# Editing a nanobody against a bacterial sugar aldolase

Let's start with the surface our nanobody covers. It belongs to a sugar aldolase from Enterobacterales and is mostly loop, with a tryptophan and a leucine set among charged side chains.

Here is the target, which may be just one domain of the enzyme: MTTLAKEEHALREEMIRIAASFFQRGYATGSAGNLSLLLPDGNILATPTGSCLGNLDPQRLSKVDPQGEWLSGDKPSKEVRFHLALYRNNPCCKAVVHLHSTWSTALSCLEGLDPQNVIRPFYPPMW

And here is the starting nanobody: QVQLQESGGGLVQPGGSLRLSCAASGSISSFFRMGWYRQDPGKGRELVALIYRRGDLEYAGSVKGRFTISRDNAKNTVYLEMSSLKPEDTAVYYCNALRASIDEPDVDFWGQGTQVTVSS

The two are predicted to dock like this:
Amino acid sequence: MTTLAKEEHALREEMIRIAASFFQRGYATGSAGNLSLLLPDGNILATPTGSCLGNLDPQRLSKVDPQGEWLSGDKPSKEVRFHLALYRNNPCCKAVVHLHSTWSTALSCLEGLDPQNVIRPFYPPMW
Amino acid sequence: QVQLQESGGGLVQPGGSLRLSCAASGSISSFFRMGWYRQDPGKGRELVALIYRRGDLEYAGSVKGRFTISRDNAKNTVYLEMSSLKPEDTAVYYCNALRASIDEPDVDFWGQGTQVTVSS
Repeated sequence: MTTLAKEEHALREEMIRIAASFFQRGYATGSAGNLSLLLPDGNILATPTGSCLGNLDPQRLSKVDPQGEWLSGDKPSKEVRFHLALYRNNPCCKAVVHLHSTWSTALSCLEGLDPQNVIRPFYPPMW
Repeated sequence: QVQLQESGGGLVQPGGSLRLSCAASGSISSFFRMGWYRQDPGKGRELVALIYRRGDLEYAGSVKGRFTISRDNAKNTVYLEMSSLKPEDTAVYYCNALRASIDEPDVDFWGQGTQVTVSS
């Protein structure tokens, strides 16, 4: 297993923990919300379309390149394009979380892999 | 329509090796991924190995380090090199090809299967 493959494996597991934290804290319910995580090679791991943040499988996570091409895993959420825009415009961003609530929709960048360390919320127009 | 034909199955002793081949009737370079699944009687199909168009590989934990998936686009063929075979690897092995994109419905193609039996 290469060094990059070992790092990706660890980040897949960490992504599961981050997603579960948001779900357990009530920031996402059912299949609402999505998450992505920046890989060292510049690709991202993203939650698949229709997935539940509290019940992700690290082997099924979507891998997407910086241009939005689906590389492996399950089919990514179409909203991944908004995640990619945040990574391009925020060099310190290591993860993006997209939360839905009854009253608002928000995208947030995470500088570290701690769900409580939110750098810059971004509120795109409802699409 | 693409047809998939598996070959290379058979009876082998524990610790032995086999090479499965999956020949496609058309170009394989356009599929999002191809791979191998296996099925014990009375159970659902279990993923064994995948090869994606851009080269990523995926293996079930039970076969990692023992099996290797590869392809030859010029021959329109996908291979599964199986080594250190165990009785637990006994199953019908199916070739699968997936045509898929983010914006289109998935289309799966399946072969007819080839039996692998690991027994003394």

Numbering runs sequentially along each chain, without an antibody scheme. Everything I say about contacts and binding comes from computed structures and computed rankings, with nothing measured. Each trial makes one edit to the template, the best design so far.

## Trial 1: Y52R

We begin in CDR2 with Y52R, which is predicted to bind far more weakly. The tyrosine lies against target S72 and hydrogen-bonds to the backbone of G73. With arginine, no reliable binding arrangement emerges, so we can only infer that a flexible, charged chain substitutes poorly for the ring. We keep Y52.

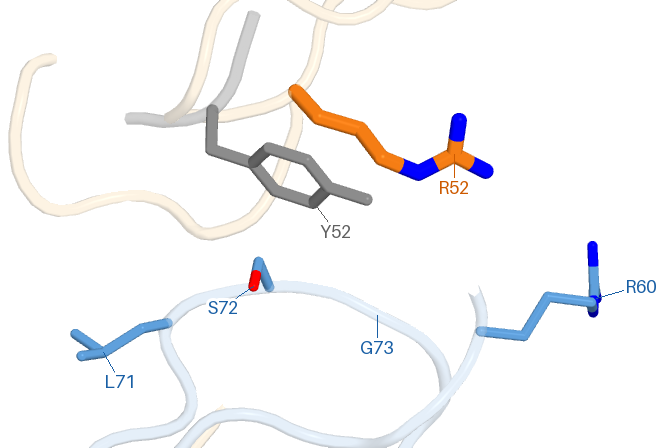
Y52R, with the old side chain in gray, the new one in orange, and target R60, L71, S72 and G73 in blue. Only one of the repeated predictions is pictured each time, with dashes for its possible hydrogen bonds; the text goes by what most predictions agree on, which may be fewer bonds.

## Trial 2: R33F

R33F, in CDR1, ranks far worse. The arginine sits near another positive charge, target R60, so you might expect its removal to help. Yet the variant cannot be placed with confidence, and the contacts don't explain why. R33 stays.

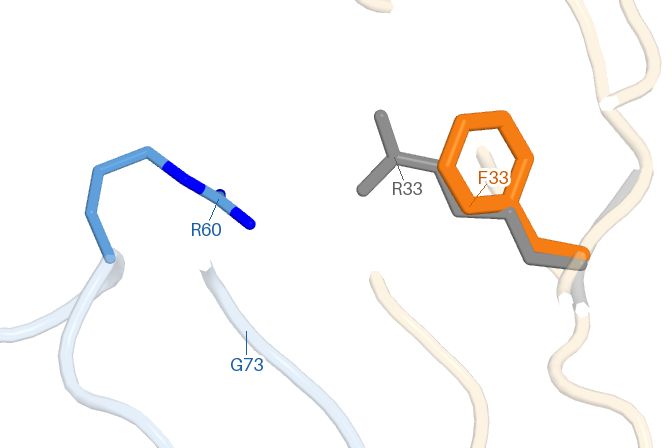
R33F laid onto the template's pose, near target R60 and G73.

## Trial 3: D56Y

Back in CDR2, D56Y comes out ahead in the prediction. The aspartate forms a salt bridge with target K63 and a hydrogen bond with S72. Tyrosine gives up both and rests across K63, L71 and S72, while binder I102 picks up contact with target K78. Covering this partly nonpolar patch seems worth more than the polar bonds. Y56 joins the template.

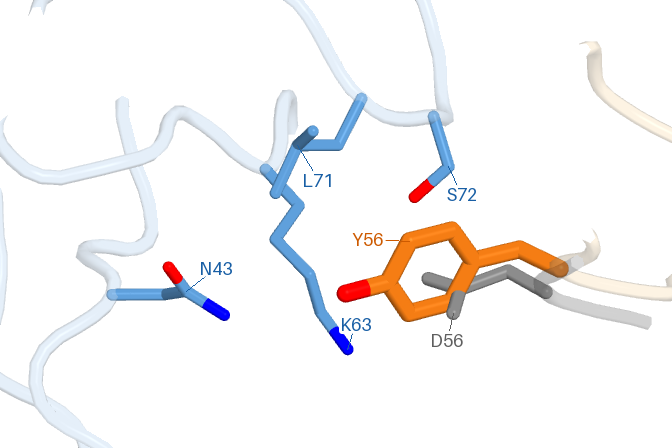
D56Y beside target N43, K63, L71 and S72.

## Trial 4: I102F

In CDR3, I102F is disfavored by the calculation. Isoleucine touches target W70, P76 and K78, whereas phenylalanine keeps P76 and K78 but trades W70 for V80. The rigid ring may fit less comfortably here, and we retain isoleucine.

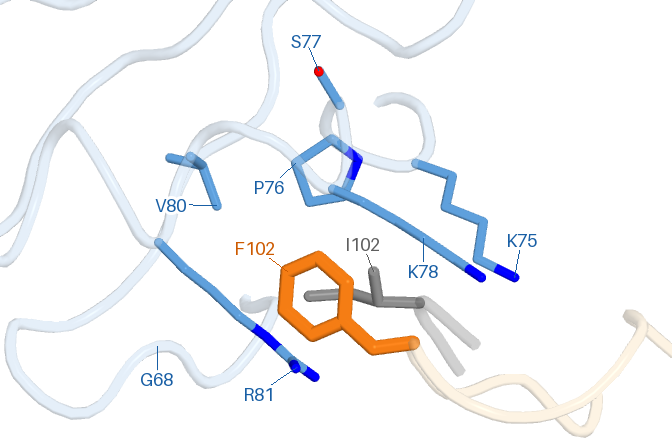
I102F among target residues including P76, K78 and V80.

## Trial 5: Y52Q

Y52Q is predicted to be strongly deleterious. Glutamine could in principle replace tyrosine's hydrogen bond to target G73, but the modelled complex becomes uncertain. A polar group alone apparently isn't enough, and the template stands.

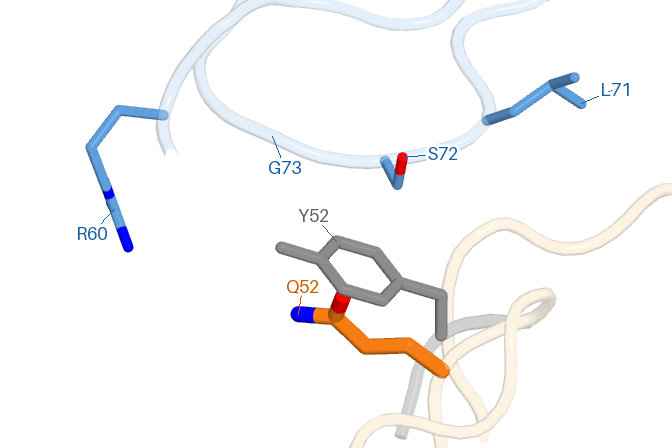
Y52Q with target R60, L71, S72 and G73.

## Trial 6: Y52T

At the same position, Y52T falls far behind in the prediction. Threonine has a hydroxyl, but is probably too short to reach target S72 and G73 as tyrosine does. We have no trustworthy pose to check that against, and we keep tyrosine.

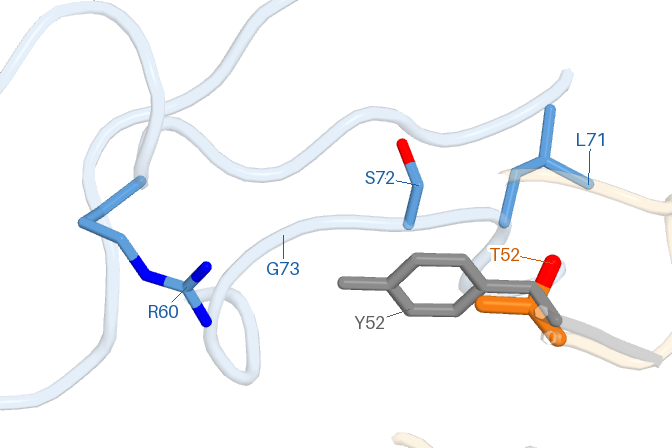
Y52T facing target R60, L71, S72 and G73.

## Trial 7: D106Y

Next is D106Y in CDR3, which the calculation strongly disfavors. The edit removes a salt bridge to target K75, and the nanobody's placement becomes doubtful. That charge pair may anchor the loop. D106 remains.

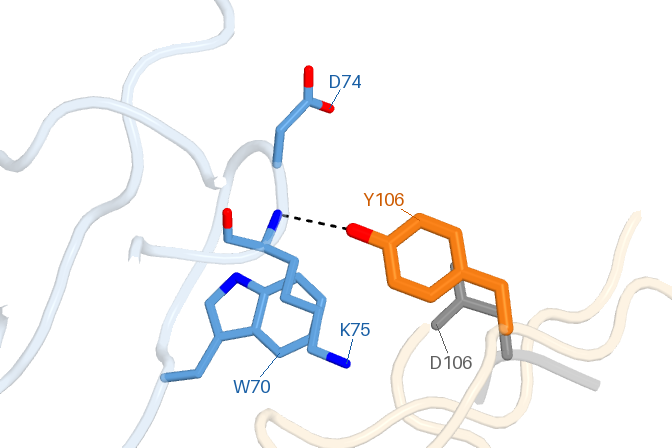
D106Y near target W70, D74 and K75.

## Trial 8: Y56Q

With Y56Q, the nanobody is predicted to bind much more weakly. Glutamine only grazes target K63, L71 and S72, which tyrosine covers. A salt bridge appears between binder R53 and target E69, but doesn't make up the difference. The ring's broad face seems to matter, and Y56 stays.

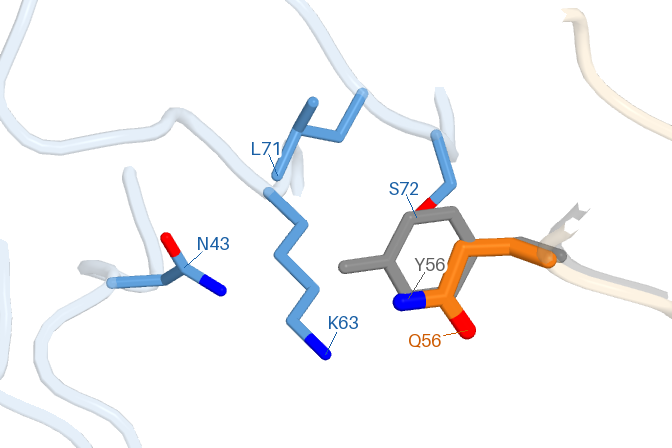
Y56Q alongside target N43, K63, L71 and S72.

## Trial 9: F32V

F32V, in CDR1, is predicted to be beneficial. Phenylalanine contacts target W70 and L71, while the smaller valine reaches only W70.

Now look at the rest of the interface. Binder Y52 gains contact with target W70 as binder A100 and I102 lose it. The nanobody's R53 pairs with target E69, and its E58 hydrogen-bonds to the backbone of target G73. Perhaps trimming CDR1 lets CDR2 settle more closely. We carry V32 forward with Y56.

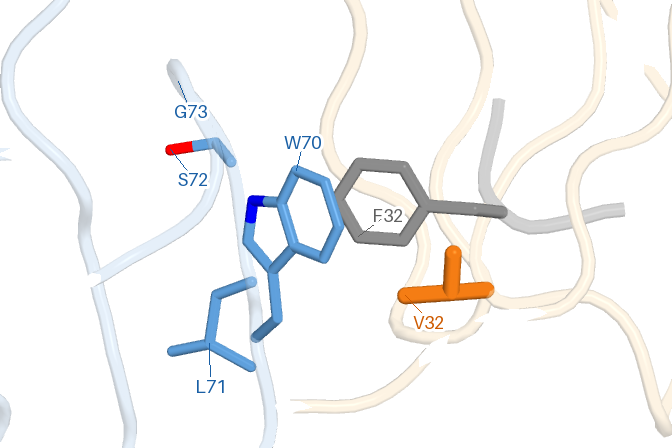
F32V next to target W70, L71, S72 and G73.

## Trial 10: I102K

I102K ranks far below the new template. Isoleucine now leans on target P76, whereas lysine merely brushes K78. Losing nonpolar contact and bringing like charges together could both contribute. We leave this edit behind.

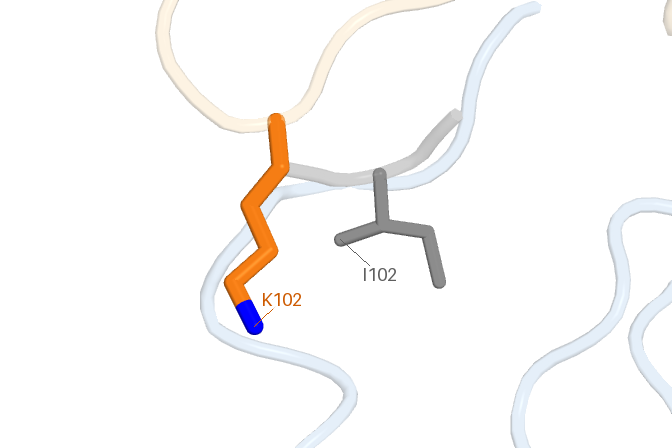
I102K with the old binder laid onto the new pose, and no target residue close enough to be drawn.

## Trial 11: Y52R

On the template carrying V32 and Y56, Y52R is predicted to bind far more weakly. Tyrosine by now lies against target W70, L71 and S72 and still bonds to G73. Arginine again yields no dependable complex, suggesting that the altered surroundings suit it no better. The template is unchanged.

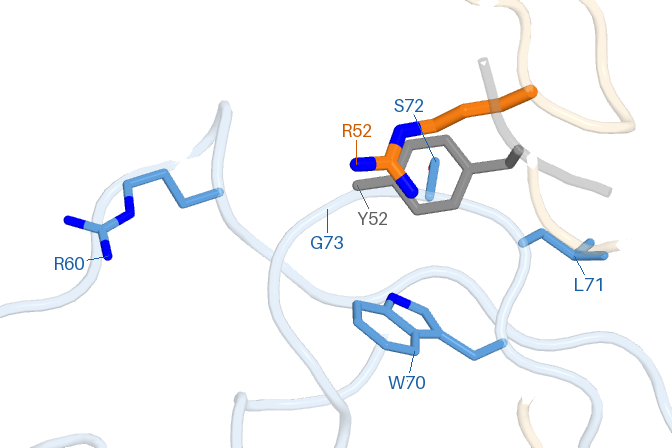
Y52R amid target R60, W70, L71, S72 and G73.

## Trial 12: Y52F

Y52F is predicted to bind more tightly. Phenylalanine preserves the contacts with target W70, L71 and S72 but, lacking the hydroxyl, drops the hydrogen bond to G73. Set this beside arginine, glutamine and threonine, and the aromatic ring looks like the important feature. The hydroxyl may cost more to pull out of water than its bond repays. F52 enters the template.

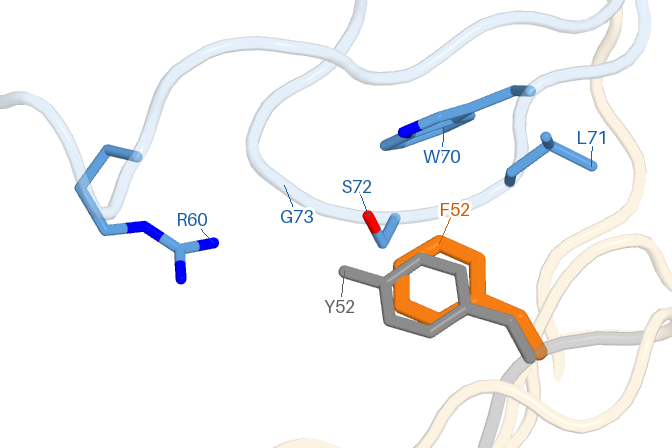
Y52F with target R60, W70, L71, S72 and G73.

## Trial 13: I102L

I102L is predicted to be about neutral. In this template, isoleucine sits against target V80, and leucine touches both V80 and R81. These similar aliphatic side chains appear interchangeable, at a position whose partners shift between templates. With no clear gain, we keep I102.

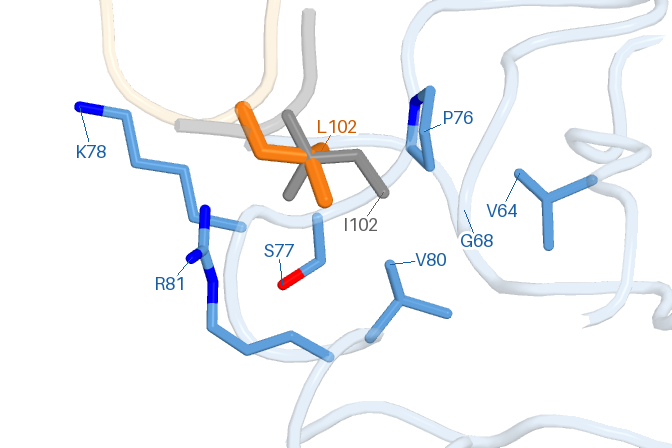
I102L near target residues including P76, K78, V80 and R81.

## Trial 14: Y56R

The calculation puts Y56R far behind. Tyrosine spans target K63, L71 and S72, while arginine leaves the binding geometry unresolved. As with glutamine, losing the ring is a likely cause, and a positive charge near K63 may add to it. Y56 is retained.

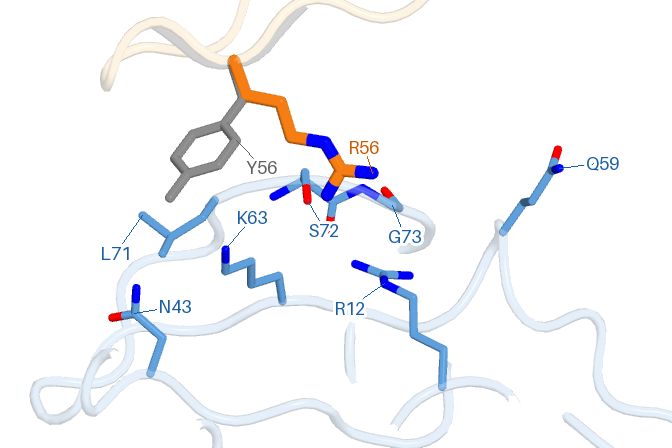
Y56R laid onto the template's pose, with target residues including K63, L71 and S72.

## Trial 15: E58I

E58I, in CDR2, is predicted to be highly deleterious. Glutamate makes a salt bridge with target R60 and a hydrogen bond to the G73 backbone. Isoleucine can make neither and scarcely reaches G73. Binder R54 gains a salt bridge to target E69, apparently too little to compensate. We keep E58.

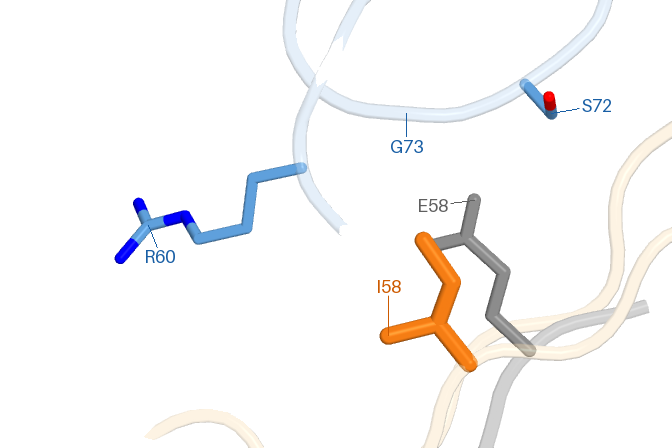
E58I beside target R60, S72 and G73.

## Trial 16: D106Y

On the present template, D106Y ranks far worse. Aspartate both nestles against target K75 and pairs with its charge, and tyrosine again gives no credible placement. The same swap is favored at position 56, so its value seems to depend on the surface available to the ring. D106 stays.

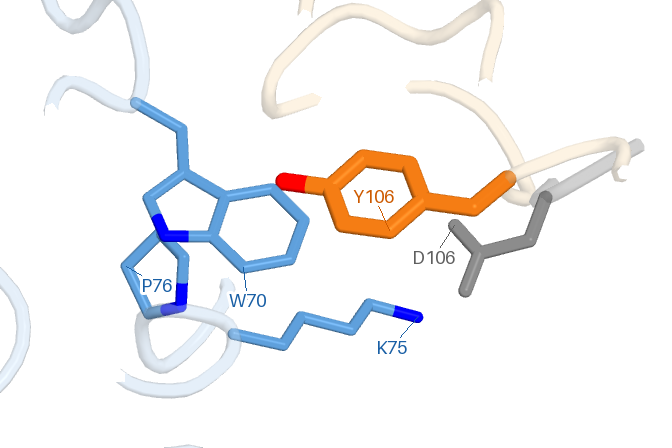
D106Y with target W70, K75 and P76.

## The design with F32V, Y52F and D56Y

The best design overall carries F32V, Y52F and D56Y. It ranks far better than the starting nanobody, and its interface is predicted with confidence.

Here is its sequence: QVQLQESGGGLVQPGGSLRLSCAASGSISSFVRMGWYRQDPGKGRELVALIFRRGYLEYAGSVKGRFTISRDNAKNTVYLEMSSLKPEDTAVYYCNALRASIDEPDVDFWGQGTQVTVSS

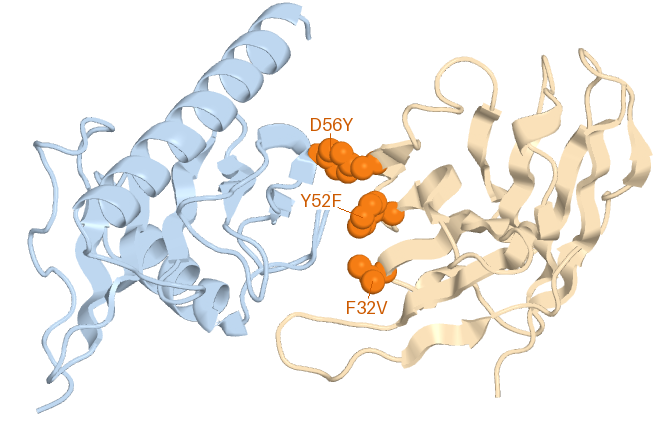
The whole final complex, with the target in pale blue, the binder in pale orange, and the side chains changed by F32V, Y52F and D56Y as orange spheres.

So what does this target want? The predictions favor a nonpolar center over target W70, L71 and S72. On the binder, that means aromatic rings, phenylalanine at 52 and tyrosine at 56, with a compact valine at 32 joining L98 against target W70. At binder position 102, isoleucine and leucine do about equally well.

Around that center, the predictions favor complementary charges, especially binder E58 with target R60 and binder D106 with target K75. The final model also pairs the nanobody's R53, R54 and D103 with target E69, D65 and R81 respectively, though no trial edits those positions.

As for what to avoid in the binder, the calculation disfavors replacing the rings at 52 and 56 with nonaromatic polar or positive side chains, putting lysine or phenylalanine at 102, swapping R33 for phenylalanine, and trading the acids at 58 and 106 for hydrophobic bulk.